Fitting a Minibinder to an Anti-Anti-Sigma Factor

How can a small protein cover a greasy surface while accommodating the polar and charged groups scattered around it? This is the problem posed by a mostly helical site on an anti-anti-sigma factor from Actinomycetes. The binder has 72 residues in three helices. All structures and outcomes here are computed, so each verdict reflects a predicted interface and not a measured affinity.

Target sequence: METGPGTVRLHVTGDLDYETTEELVGAVRPRLTGRPAPDDLHLDFAALSTCDSTGLSGLLLIHRLAGARGTRLHLDNRPRFLERFLEITGTLEHLTAPPGEEPPGQAEDPERQPGAV

Starting binder: SIEEERKLKKYFKDFAKEVYPNNPEELKKLKKKLEKMLKAIEEDYPDDDEIVKKFAKEFIKFQIEYIEKKLQ

Folding the sequences together gives this model.
């Protein structure tokens, strides 16, 4: 898919796990640290087959990197298993919330779910 | 496996350094929240896929272990 100056799109296919997460983070980090920072980063999960705890840790890191630059992170086309994984771990709202507050580093709890706890 | 655990530990440390508080009181609150979440998974999500719940438990448990080590 096309990448514009204010929008970066990456397709995440197959497995997102301990073997592959570093590859995704490595592809994303230079896009987020370059100048200018993109307005939007889209990760497209339509072809995602699995996501384990390491994969989730990678998504949380990407969310923090994007937030540090004011880049909006979009987790597009989430399969049901991924939606449920994010809900059960309490990370869905954090990963999908619009950037409203300045990120003070550790302000967002990746397990935070206001109604759950 | 042992290799999978080593890679998870390494990657998780890098993630945790960027997102977790260093304040011990905040870490204790986070650990308590995670412990409640871990205990409640089977009661709160009885109909969800077992493999998805397995991965969720692994993630939460690993966070608890990481925090326990930081608090020592």
């Amino acid at each position: 898919m096309e990448t514009g100056p204010g929008t970066v799109r990456l397709h995440v296919t197959g497995d997102l796990d301990y073997e592959t997460t570093e590859e995704l983070v490595g592809a994303v980090r230079p896009r987020l640290t370059g100048r200018p920072a993109p307005d939007d980063l889209h990760l497209d999960f339509a072809a995602l087959s699995t996501c384990d705890s390491t994969g989730l840790s990678g998504l949380l890191l990407i969310h923090r990197l994007a937030g540090a630059r004011g880049t909006r992170l979009h987790l597009d086309n989430r399969p049901r298993f991924l939606e449920r994984f994010l809900e059960i771990t309490g990370t869905l709202e954090h990963l999908t919330a619009p950037p409203g507050e300045e990120p003070p580093g550790q302000a967002e709890d990746p397990e935070r779910q206001p109604g759950a706890v | 496996s042992i290799e999978e655990e080593r890679k998870l530990k390494k990657y998780f440390k890098d993630f945790a350094k960027e997102v977790y508080p260093n304040n011990p009181e905040e870490l204790k609150k986070l650990k308590k929240k995670l412990e409640k979440m871990l205990k409640a998974i089977e009661e709160d999500y009885p109909d969800d896929d077992e493999i998805v719940k397995k991965f969720a438990k692994e993630f939460i448990k690993f966070q608890i272990e990481y925090i326990e080590k930081k608090l020592q």

Swaps always refer to binder residues. Each mutant is made from the running best, initially the starting binder, and is compared with it.

1. What do F15Y and F59L do together? Result: Predicted binding is greatly reduced. Beforehand, binder F15 in helix 1 touches target L60, and binder F59 in helix 3 lies against target L56, L60 and T89. The mutant cannot be placed reliably, so its contacts are unknown. Losing a ring from this hydrophobic patch may be costly, but neither swap is isolated.

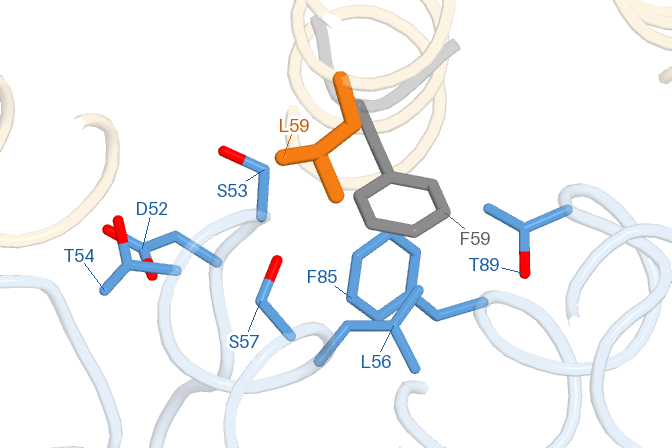
F59L, overlaid on the earlier pose, with the old side chain gray, the new one orange and target residues including L56, F85 and T89 blue. Each close-up shows one of several predicted models, with close polar atoms joined by dashes; the description keeps to bonds found in a majority of the models.

2. How does the pair E4L and Y45V fare? Result: It is predicted to be strongly deleterious. Binder E4 in helix 1 originally meets target Y18, and binder loop residue Y45 covers target I88. No dependable arrangement emerges for the mutant, and either swap could be responsible.

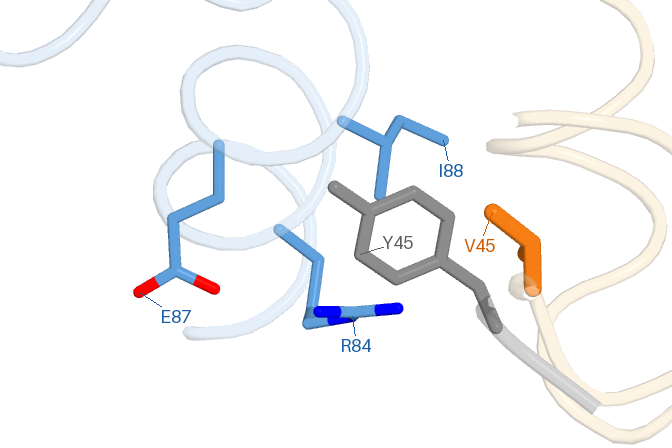
Y45V beside target R84, E87 and I88.

3. What follows from K7L and E18D, both in helix 1? Result: Predicted binding is essentially unchanged, and neither swap is kept. Binder L7 retains the lysine's contact with target Y18 and adds target E22, while binder D18 stays against target R64 and forms a salt bridge with it. The binder also shifts. Extra contacts need not add up to a better design.

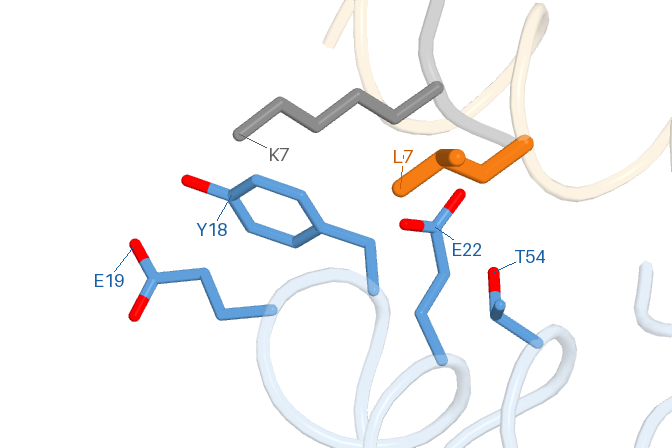
K7L near target Y18, E19, E22 and T54.

4. What happens with D14E and F15Y in helix 1? Result: Predicted binding is improved, and this mutant becomes the running best. Binder D14 has no stable partner, whereas E14, one carbon longer, forms a salt bridge with target R29, touches target L61 and makes a backbone hydrogen bond with target R64. Binder Y15 keeps target L60, adds L61 and hydrogen-bonds to H94. Both swaps plausibly combine nonpolar contact with a polar tip, outweighing the contacts that binder I41 and D48 lose with target I88.

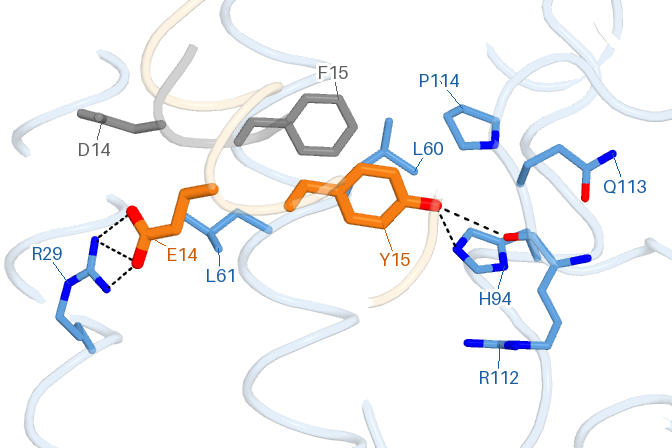
D14E and F15Y with target R29, L60, L61 and H94.

5. What is the effect of Q63R in helix 3? Result: The swap is predicted to be beneficial and is carried forward. The glutamine has no consistent contact, but the longer arginine hydrogen-bonds to the backbone of target T89 and rests against target V117. As the pose shifts, binder E18 gains a salt bridge with target R64, and binder V19 and Y20 reach target A116 and V117, although binder Y11 and E14 lose hydrogen bonds. The gain may come partly from this reseating.

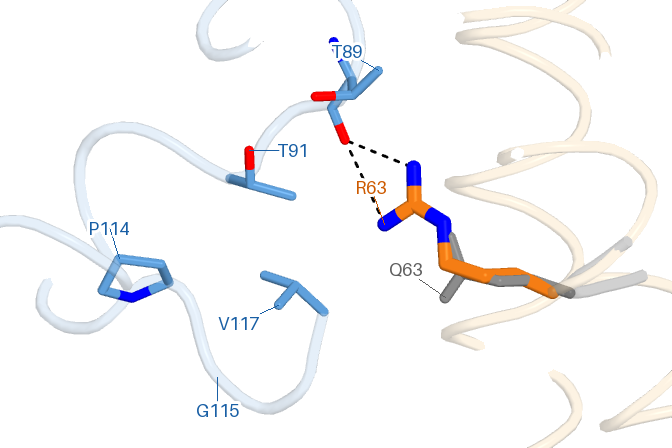
Q63R near target T89, T91 and V117.

6. How do E3A and A56T affect the design? Result: They are expected to hurt badly. In the running best, binder E3 in helix 1 touches target Y18, and binder A56 in helix 3 fits against target F85 and I88. A branched, polar threonine may crowd that spot, but the mutant has no trustworthy placement and E3A could also contribute.

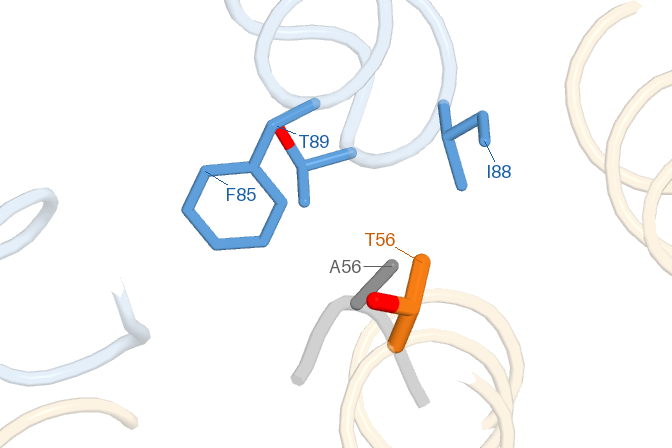
A56T facing target F85, I88 and T89.

7. What does the reversal E14D do alone? Result: Predicted binding is reduced. Binder D14 loses the salt bridge with target R29 and only grazes target L61 and R64. Since the charge is the same, glutamate's extra reach appears to matter.

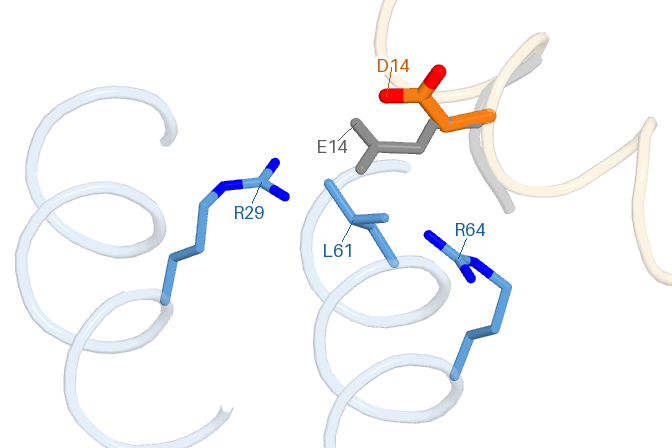
E14D with target R29, L61 and R64.

8. What comes of combining Y15R and F55Y? Result: The mutant is a far poorer predicted binder. Before the swaps, binder Y15 contacts target L60, L61, V117 and H94, while binder F55 in helix 3 sits against target C51, D52 and F85. Both replacements add polarity at largely nonpolar contacts, a possible cause that cannot be checked without a reliable model of the complex.

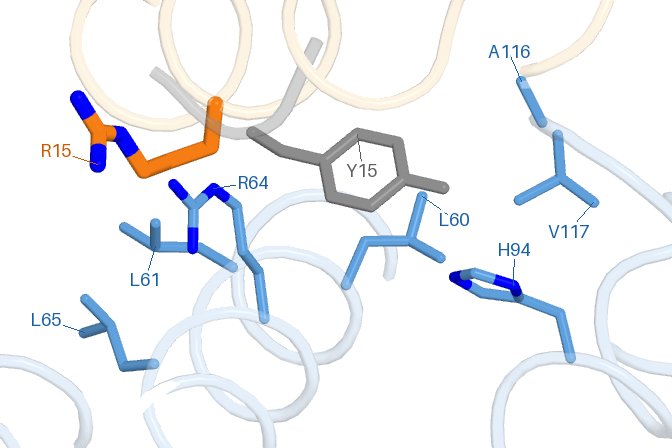
Y15R, overlaid on the earlier pose, near target L60, L61, R64 and H94.

9. How does E14I compare with the running best? Result: It is disfavored by the calculation. Isoleucine still touches target L61 but cannot form a salt bridge with target R29. Hydrophobic contact alone seems to supply only part of what glutamate offers.

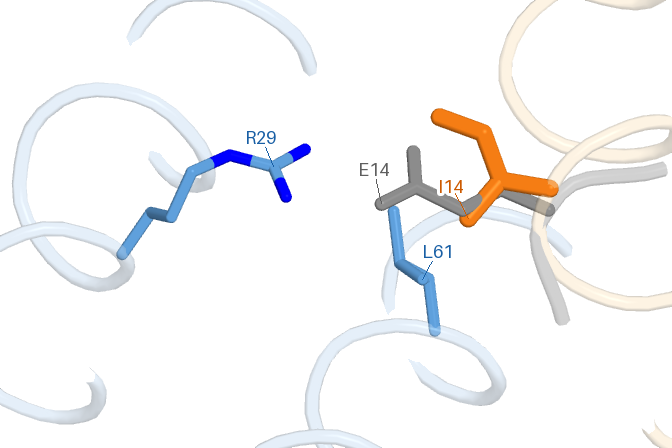
E14I beside target R29 and L61.

10. What do V52I and K53L do in helix 3? Result: The pair is predicted to be deleterious. Binder V52 touches target F81 and F85, but the larger I52 keeps only F85. Binder position 53 merely brushes target I88 in either form. Salt bridges to target R64 and R84 disappear, as does binder Y45's contact with target I88, suggesting that the pair disturbs the wider fit.

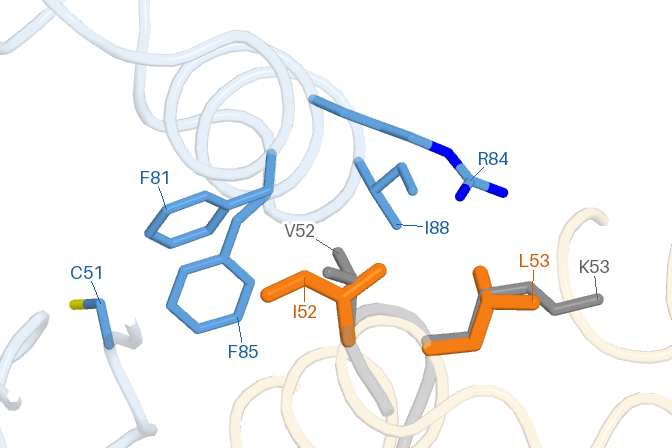
V52I and K53L near target F81, R84, F85 and I88.

11. What happens with Y15L and R63L? Result: Predicted binding is sharply reduced. Leucine side chains cannot reproduce the hydrogen bonds from binder Y15 to target H94 or from binder R63 to the backbone of target T89. That may explain the drop, though the mutant's position on the target is too uncertain to tell.

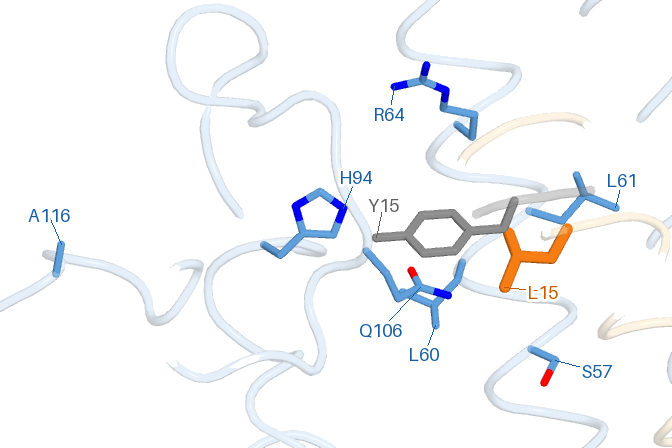
Y15L among target L60, L61, R64 and H94.

12. What is the effect of E14T? Result: It is expected to hurt. Threonine keeps the contact with target L61 and loses the salt bridge with target R29. Aspartate, isoleucine and threonine all lack that bridge, which suggests that this position needs both length and negative charge.

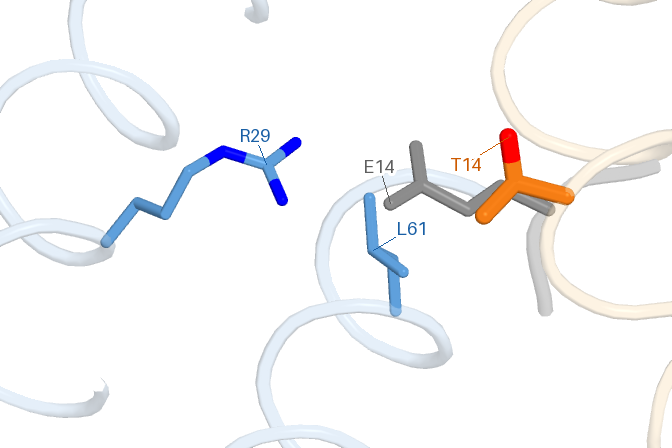
E14T beside target R29 and L61.

13. How do L8M and F12M fare in helix 1? Result: The mutant is a better predicted binder and becomes the running best. Binder position 8 trades contact with target S53 for a backbone hydrogen bond with target T54. Binder M12, like the phenylalanine before it, only skims target S57. Among other changes, binder Y11 leaves target T54 and gains target G58 and L61. Flexible methionines may let the helix settle differently, but neither swap can be credited alone.

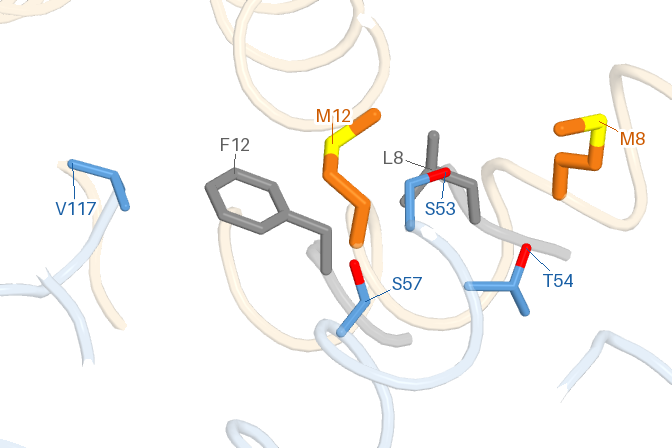
L8M and F12M with target S53, T54, S57 and V117.

14. What does R63H do? Result: It is strongly disfavored by the calculation. In the running best, binder R63 now hydrogen-bonds to target S57 and the backbone of target V117, and also lies against V117. Histidine holds no lasting contact, probably because it is too short. Binder E58 also loses its hold on target S53.

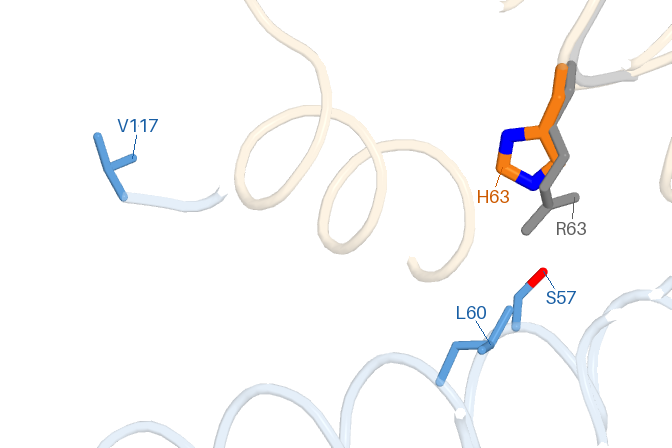
R63H near target S57, L60 and V117.

15. How does F55Y fare by itself? Result: Predicted binding is greatly reduced. Binder Y55 touches the same target residues as the phenylalanine, C51, D52 and F85, so these contacts do not explain the loss. The hydroxyl may be hard to accommodate, and elsewhere the hydrogen bonds to target T54 and S57 disappear.

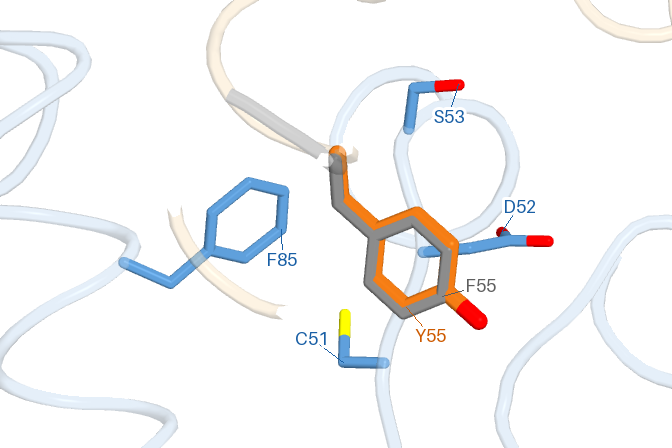
F55Y against target C51, D52, S53 and F85.

16. What follows from D48E and F59M? Result: The pair is predicted to be highly deleterious. In the binder's loop, E48 preserves the salt bridge with target R84 and the contact with target I88. Binder M59 keeps target S53, L56 and T89 and adds S57, but loses L60, T91 and V117. The missing ring is the likelier cause, though the swaps are not separated.

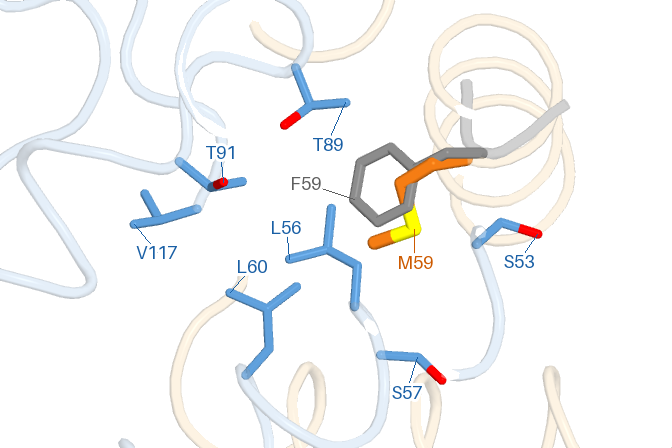
F59M among target L56, L60, T89, T91 and V117.

17. What is the effect of Y11K in helix 1? Result: It is expected to hurt severely. Binder Y11 spreads across target T21, E22, V25, S57, G58 and L61. Lysine instead touches target Y18 and forms a salt bridge with target E22, while the binder shifts and loses its bridge to target R29. A new charge pair seems a poor substitute for broad aromatic coverage.

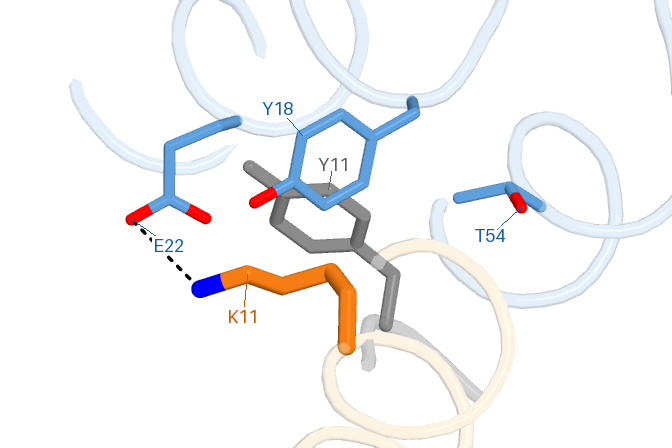
Y11K, with the old binder overlaid on the new pose, near target Y18, E22 and T54.

18. What do D48I and F62S do together? Result: The mutant is a much poorer predicted binder. Binder I48 touches target R84 and I88 but cannot keep the salt bridge. In helix 3, binder F62 only grazes target S53, and S62 has no regular partner. The lost charge may matter, or the phenylalanine may support the binder's own fold.

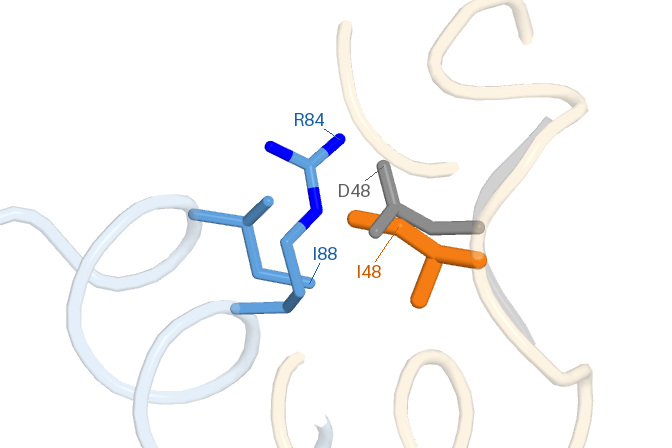
D48I beside target R84 and I88.

19. How does the loop swap N23A fare? Result: It is predicted to be neutral and is not kept. Neither asparagine nor alanine makes sustained contact with the target, consistent with a position outside the interface.

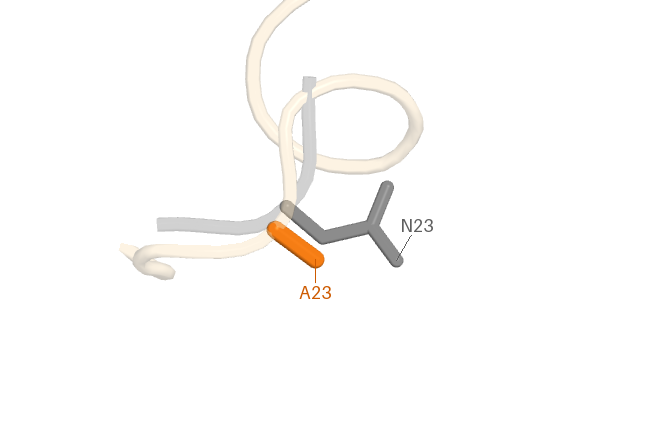
N23A, with no target residue close enough to be drawn.

The overall best is mutant 13, which carries L8M, F12M, D14E, F15Y and Q63R. It is a far better predicted binder than the starting design, and its interface is modelled with confidence.

Final binder: SIEEERKMKKYMKEYAKEVYPNNPEELKKLKKKLEKMLKAIEEDYPDDDEIVKKFAKEFIKFRIEYIEKKLQ

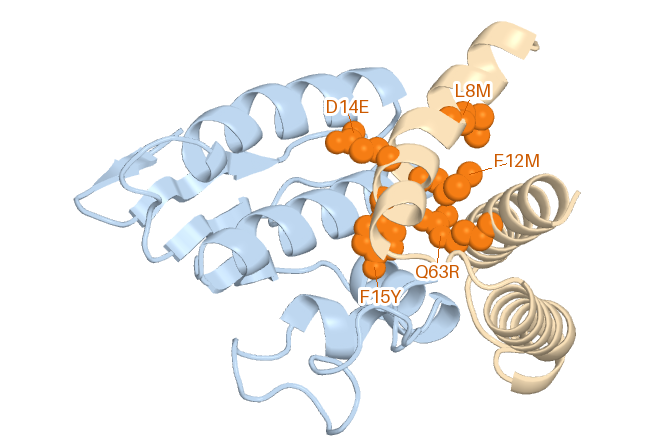
The final complex, with the target pale blue, the binder pale orange and the side chains that differ from the start as orange spheres.

What does this target want from a binder? The predictions favor an aromatic center: binder Y11 across the surface around target V25 and L61, binder F55 against target C51 and F85, and binder F59 over target L56, L60 and T89. Binder Y15 adds cover on target L60, and the compact binder V52 and A56 sit against target F85. Methionines at binder positions 8 and 12 are favored as a pair. Among all these positions, only 11 and 55 are tested by single swaps.

Around that center, the predictions favor polar side chains that reach their partners: binder E14 for target R29, and binder R63 for target S57 and the V117 backbone. The best design also keeps acids at binder positions 18 and 48, opposite target R64 and R84. The calculations argue against shortening or neutralizing binder E14, and against lysine at 11, histidine at 63 or an added hydroxyl at 55. Less directly, paired swaps caution against removing the ring at 59 or adding bulk at 52 and 56.